# Side-chain replacements in a minibinder against a probable chorismate pyruvate-lyase

The target was the probable chorismate pyruvate-lyase of Pseudomonas putida.

Target sequence: MQVVYNFSQPGLQWKQSDHLRSLMTVTSRDWLLDRGSLTRRLRVLSDDDLEVVPLREEVGVILPHEADVLGLQLGAIGGVREVYLVGFGRPWVFARSIIVNSGSIEEGSALLQLGNMPLGDLLFGDGSFQRSEIEVCRYHDACNASARSTYPLWARRSVFKREKMHVLVQEMFLPALWEEMS

Starting binder sequence: MKFELTEELYNILLDFAKSVVKNSSYEEINAGLYFLDGLESGVESKEDHEKFDELFEKMYKIIDERKKAEQ

Here is the predicted structure of the unmutated complex.
Amino acid sequence: MQVVYNFSQPGLQWKQSDHLRSLMTVTSRDWLLDRGSLTRRLRVLSDDDLEVVPLREEVGVILPHEADVLGLQLGAIGGVREVYLVGFGRPWVFARSIIVNSGSIEEGSALLQLGNMPLGDLLFGDGSFQRSEIEVCRYHDACNASARSTYPLWARRSVFKREKMHVLVQEMFLPALWEEMS
Amino acid sequence: MKFELTEELYNILLDFAKSVVKNSSYEEINAGLYFLDGLESGVESKEDHEKFDELFEKMYKIIDERKKAEQ
């Protein structure tokens, strides 16, 4: 049975990275707090064999903590994109991104048609996006836990802003990524 | 607020953790896991973090055993 990852766990609490620094190893800190392109870094790690596997691309109501960090009201609607970033045939990262553009609905819809293109290439392409501070959390899931589970998992988020476009990027670092580096 | 994980406090948390994973719904176990995760953010030493890691490993082992018994 395949485990389904999400950012909707009721107990999830996003914290400034400095608040959880003591829980980080040298390796997890290096990855969680890297302000560069995660996609570019994963391409290096995979020897340019990184695959973007789209899971969900839709326009819909975003989660309460997503609306909060984006400065929106509960029930806000945005573009939702969920993918696995897959290296060497194994899922390394589960990413959930929220795209909001107050200037144009058509622009937001076009971004949802990225398919297997990594969003990181857009966000880091010409340096036009300004990035918020990185926040982190730990993810538990007793309901889906099994002998094959490795919890808690590290996740991080930040908001990228360019004019009227705001992109929330949430990235959960999966066990196969850490195993690749061990 | 930072604290040290004394042996007395660890044993209290261990008793709490074992009771929760054996006697509660999975939603309630999840709340317990996030509560203990929040407590861990209050310790700083590697030794104390390793004790929390052991605590979580024991909890997830019991959760797995319980799920197997329920099938």
């Amino acid at each position: 049975m395949q485990v389904v990852y999400n950012f909707s766990q009721p107990g999830l609490q996003w914290k400034q990275s400095d608040h959880l620094r003591s829980l980080m190893t040298v390796t997890s800190r290096d990855w969680l707090l890297d302000r560069g392109s995660l996609t570019r870094r994963l391409r290096v790690l995979s020897d340019d064999d990184l695959e973007v596997v789209p899971l969900r691309e839709e326009v819909g109501v975003i989660l309460p903590h997503e609306a909060d960090v984006l400065g929106l009201q509960l029930g806000a609607i945005g573009g939702v994109r969920e993918v696995y970033l897959v290296g060497f045939g194994r899922p390394w990262v589960f990413a959930r991104s929220i795209i909001v553009n107050s200037g144009s609905i058509e622009e937001g819809s076009a971004l949802l048609q990225l398919g297997n293109m990594p969003l990181g290439d857009l966000l880091f392409g010409d340096g036009s996006f300004q990035r918020s501070e990185i926040e982190v959390c730990r993810y538990h899931d007793a309901c889906n836990a099994s002998a094959r589970s490795t919890y808690p998992l590290w996740a991080r988020r930040s908001v990228f802003k360019r004019e009227k476009m705001h992109v929330l990027v949430q990235e959960m670092f999966l066990p196969a990524l850490w195993e690749e580096m061990s | 607020m930072k604290f040290e994980l004394t042996e007395e406090l660890y044993n209290i948390l261990l008793d709490f953790a074992k009771s929760v994973v054996k006697n509660s719904s999975y939603e309630e176990i999840n709340a317990g896991l996030y509560f203990l995760d929040g407590l861990e953010s209050g310790v700083e030493s590697k030794e104390d973090h390793e004790k929390f890691d052991e605590l979580f490993e024991k909890m997830y082992k019991i959760i797995d055993e319980r799920k197997k018994a329920e099938q």

All structures and binding outcomes were computed predictions, not measurements.

1. The K67Y variant's engagement with the target was predicted to fade sharply relative to its parent (the best design so far, here the starting binder). In binder helix 3, Lys67 had hydrogen-bonded to the backbone of target loop residues Ala142, Cys143 and Ala145. Tyrosine instead lay against target Ala145 and Arg148. A lysine ammonium group can donate to several carbonyl oxygens at once, and ring packing apparently could not make up for that. Lys67 was kept.

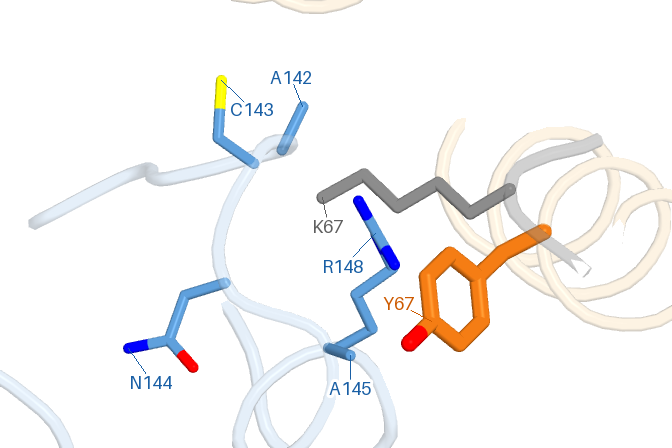
K67Y beside target Ala142, Cys143, Ala145 and Arg148, with the old side chain gray, the new one orange and target residues blue. Each close-up shows one of several predicted models, with close polar atoms joined by dashes; the text follows the consensus of the predictions, so the two can differ.

2. Once L33S was introduced, the design became a far weaker binder in the prediction. Leu33, in binder helix 2, had rested against target His140 and Ala142. Serine reached only His140, and the binder shifted, losing contacts with target Gln9. The small polar side chain probably offered too little nonpolar surface to seat the helix. Leu33 stayed.

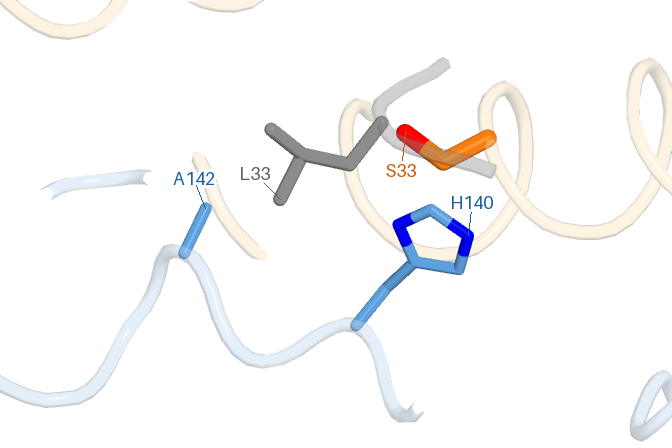
L33S with target His140 and Ala142.

3. The E40I variant was predicted to bind about as tightly as the parent. Glu40, in binder helix 2, had packed against target Leu23 and formed a salt bridge with target Arg138. Isoleucine preserved the packing, while binder Asp53 took up a salt bridge with Arg138, which may have offset the loss. The replacement was not carried forward.

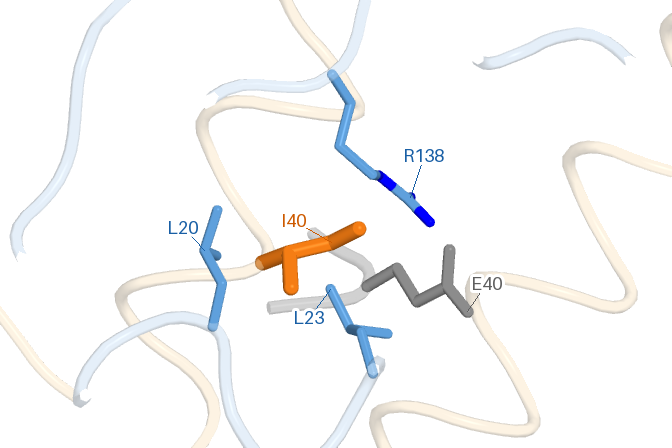
E40I with target Leu20, Leu23 and Arg138.

4. The E40N variant's predicted engagement fell steeply. It could not be placed reliably on the target, so no contacts explained the result. Since isoleucine had been tolerated, losing the charge was unlikely to be the whole cause. Asparagine has less nonpolar surface than glutamate or isoleucine and forms helices less readily, and either property might have mattered. Binder Glu40 remained.

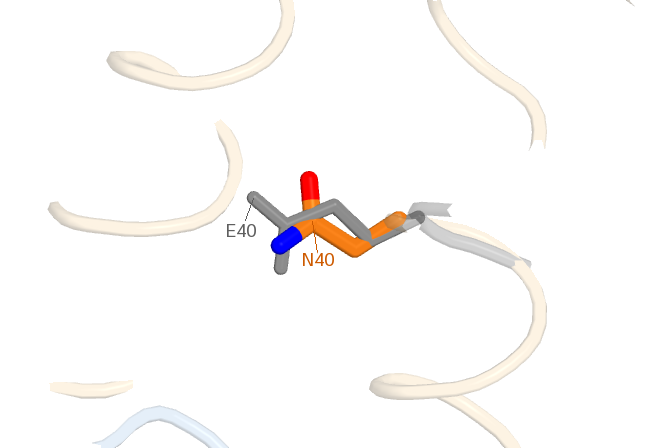
E40N, with the parent laid onto the variant's pose and no target residue near enough to draw.

5. With N30T/G38F/S41G in helix 2, the design was modelled as a tighter binder. Binder Thr30 kept the hydrogen bond that asparagine had made to the backbone of target Ala142, but gave up packing there and a bond to target Gln9. Binder Phe38 laid a ring against target Gln13, where glycine had made no lasting contact. Binder Ser41 had only grazed the target, as did Gly41. Elsewhere, binder Ile63 gained packing against target Ala142. Added nonpolar contact plausibly helped, although no replacement was tested alone. This variant became the parent.

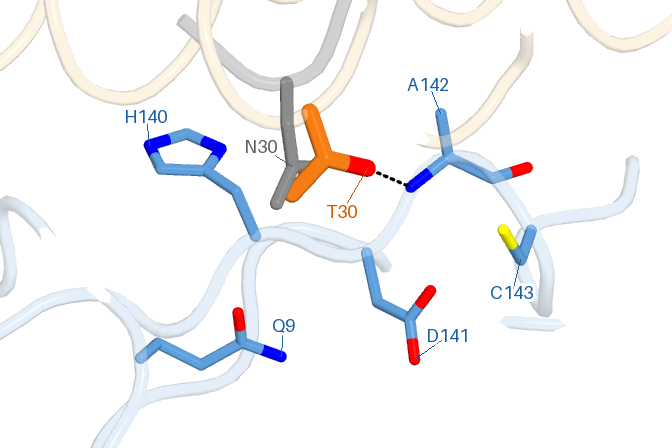
N30T with target Gln9 and His140 through Cys143.

6. The Y26D/T30N/H49K variant was expected to bind much less tightly than the parent. Binder Tyr26 had covered target Ala142 and Cys143, binder Thr30 had bonded to the Ala142 backbone, and binder His49 had touched target Leu23. No dependable model of the new complex emerged. Because Asn30 had been accommodated in the starting binder, exchanging packing rings for charged groups was the likelier cause, though unproven. The parent was retained.

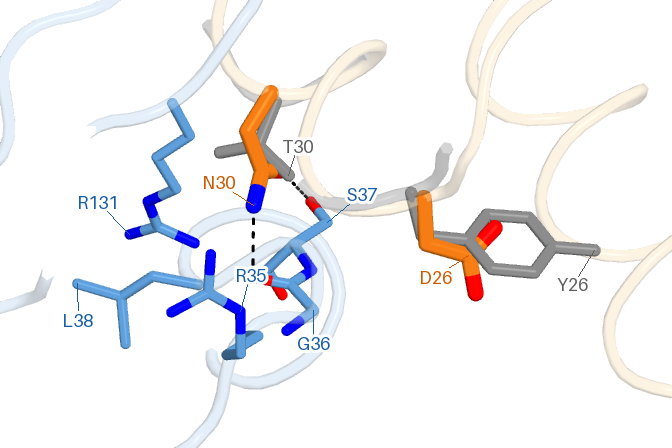
T30N and Y26D near target Arg35, Ser37, Leu38 and Arg131, with the parent laid onto the variant's pose.

7. The I29M/T30K/G41Q variant's computed engagement weakened greatly. Within binder helix 2, Met29 lost isoleucine's contact with target Ala142, and Lys30 leaned on that alanine without threonine's hydrogen bond. Binder Gln41 reached target Gln13, Lys15 and Arg138, far more than glycine had. However, the binder moved, and its Tyr26 and Leu33 left their target partners. New contacts apparently did not repay the disturbance of existing ones, and none of these replacements was kept.

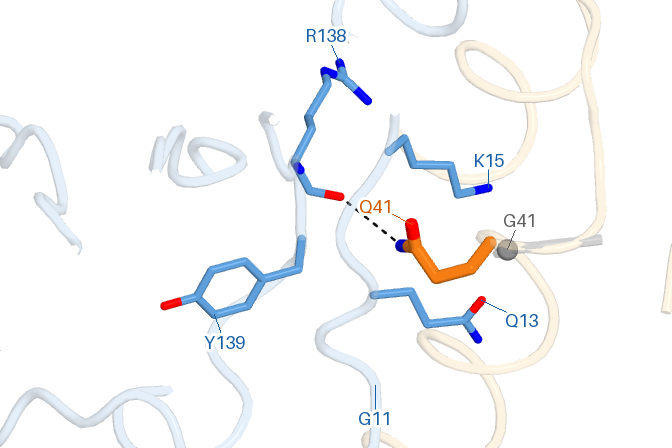
G41Q with target Gln13, Lys15 and Arg138, with the parent superimposed on the variant's pose.

8. Once F56I was introduced, predicted binding tightened. In binder helix 3, phenylalanine and isoleucine both packed against target His140, so the local contacts did not explain the gain. Elsewhere, binder Thr30 gained contact with His140, while binder His49 lost contact with target Leu23. The smaller aliphatic side chain may have let the helices settle better around the target histidine. Ile56 was carried forward.

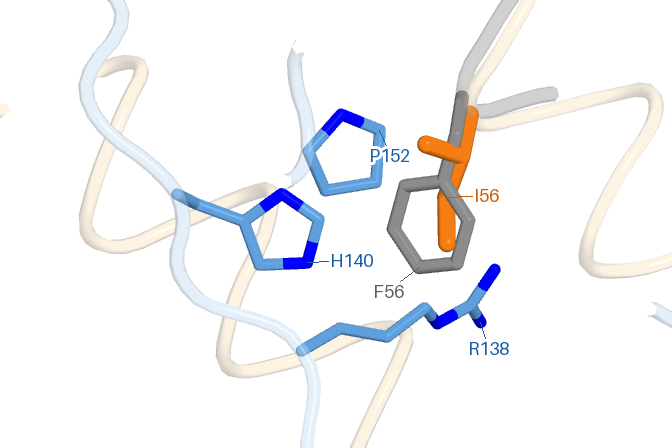
F56I with target Arg138, His140 and Pro152.

9. The H49I variant was predicted to bind more tightly than the parent. His49, in binder helix 3, had touched target His19 and hydrogen-bonded to its backbone. Isoleucine gave up that bond but packed against both His19 and Leu23, a turn apart on the target helix, and binder Glu40 gained a hydrogen bond to His19. A branched hydrophobic side chain seemed to suit this helical face. The variant became the parent.

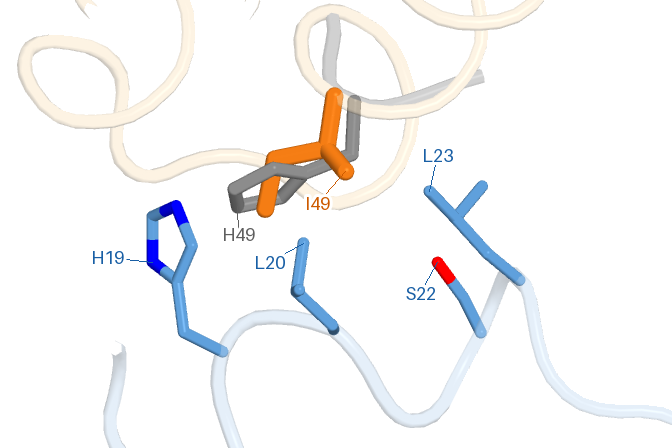
H49I with target His19, Leu20, Ser22 and Leu23.

10. The E50S variant's modelled engagement remained about steady. Glu50, in binder helix 3, had only brushed target Ser22 and Leu23, and serine made similarly faint contact with Leu23. This peripheral position probably contributed little with either side chain. The parent was unchanged.

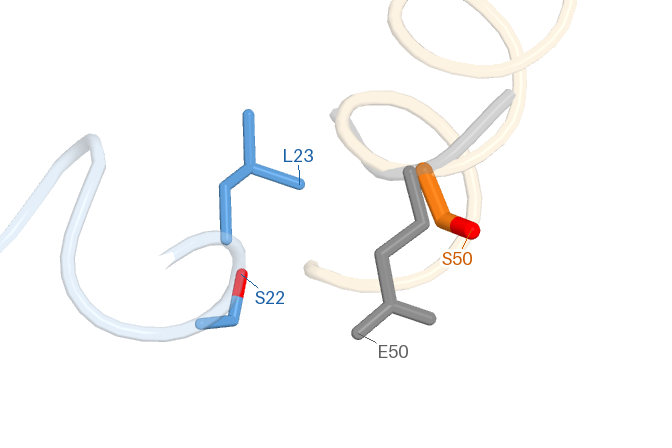
E50S with target Ser22 and Leu23.

11. With D53N, the design was predicted to be neither appreciably tighter nor weaker as a binder. Asp53, in binder helix 3, had packed against target Leu23 and formed a salt bridge with target Arg138. The similarly shaped asparagine kept the packing and hydrogen-bonded to the arginine, suggesting that a neutral acceptor could stand in for the charge. Asp53 stayed.

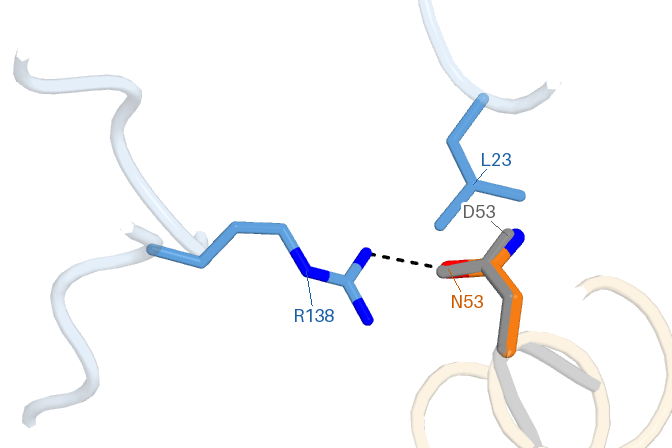
D53N with target Leu23 and Arg138.

12. The G41T/I56W/Y60F variant was computed to bind far less tightly than the parent. Binder Thr41 gained contact with target Leu20, and binder Trp56 reached target Arg148 as well as His140. In binder helix 3, Phe60 still met target Ala145 and Tyr151, but lost tyrosine's hydrogen bond to His140 and its packing against target Pro152. The missing hydroxyl or the added bulk beside His140 could have been responsible, but the effects were not separated. The variant was set aside.

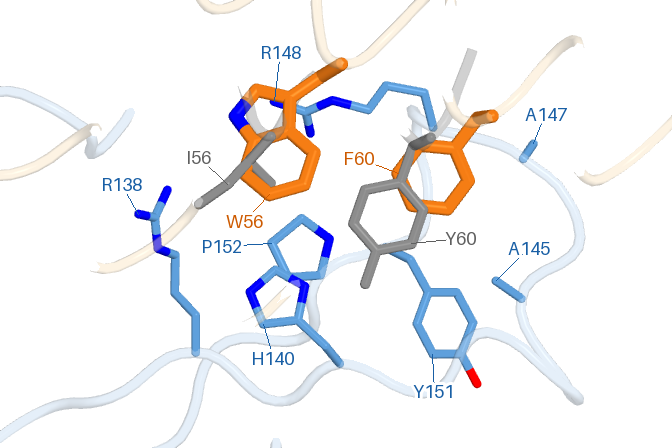
Y60F and I56W with target His140, Ala145, Arg148, Tyr151 and Pro152.

13. The Y34N/I56Y/K67Q variant's engagement was expected to fade. Tyr34, in binder helix 2, had spanned target Gln9, Gly11, Leu12, Tyr139 and His140, bonding to the His140 backbone. Asparagine reached only target Gln9 through Gly11. Binder Tyr56 still touched His140, and binder Gln67 kept backbone bonds to target Ala142 and Cys143 while trading Ala145 for Ser146. Losing the ring that bridged separate target segments plausibly hurt, although the other replacements may have contributed. The parent was retained.

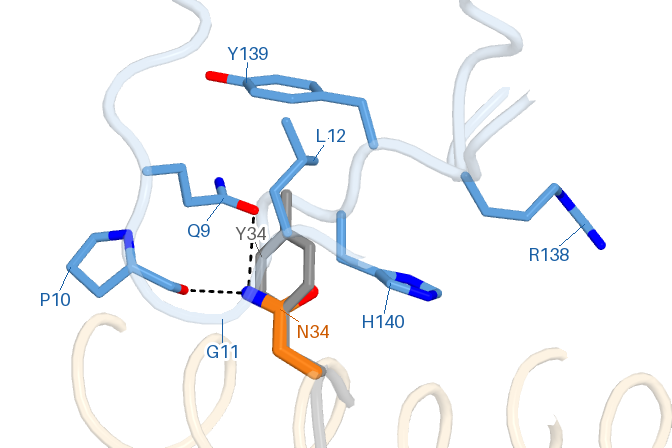
Y34N with target Gln9 through Leu12, Tyr139 and His140.

14. Once I49S/Y60F/K67M was introduced, predicted binding became much weaker. The variant's placement was too uncertain to assign contacts. Along binder helix 3, it removed the hydrophobic group facing target His19 and Leu23, the hydroxyl bonded to target His140, and the ammonium group bonded to the target loop backbone. Any of these losses could have mattered, and none of the replacements was kept.

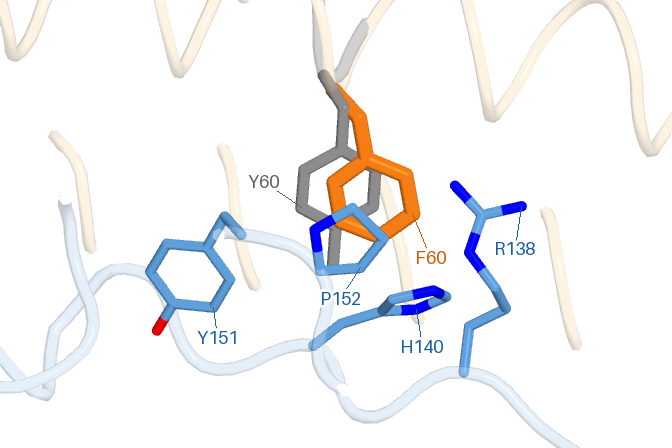
Y60F with target Arg138, His140, Tyr151 and Pro152, with the parent laid onto the variant's pose.

The best design overall was variant 9, which carried N30T/G38F/S41G/H49I/F56I and was predicted to bind far better than the starting binder.

Final binder sequence: MKFELTEELYNILLDFAKSVVKNSSYEEITAGLYFLDFLEGGVESKEDIEKFDELIEKMYKIIDERKKAEQ

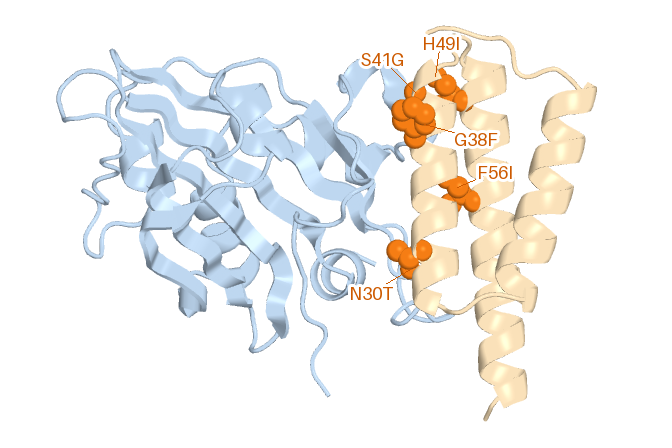
The whole final complex, with the target pale blue, the binder pale orange and side chains that differ from the start as orange spheres.

The predictions favored a binder whose helices 2 and 3 held the target loop from His140 to Ala147. Single replacements supported a hydrogen-bond donor, lysine, at binder position 67, a hydrophobic leucine at 33, and isoleucine over phenylalanine at 56. Against target His19 and Leu23, they favored isoleucine over histidine at binder position 49. Binder position 40 accepted glutamate or isoleucine, 53 accepted aspartate or asparagine opposite target Arg138, and 50 tolerated serine.

Evidence from combined replacements was less direct. It favored binder tyrosines at 34 and 60, which both packed and hydrogen-bonded, along with binder Tyr26, Ile29 and Thr30 around target Ala142 and binder Phe38 against target Gln13. The predictions argued against tyrosine at binder position 67, serine at 33 and asparagine at 40, and against combinations that stripped away the packing and hydrogen bonds around target His140 and Ala142.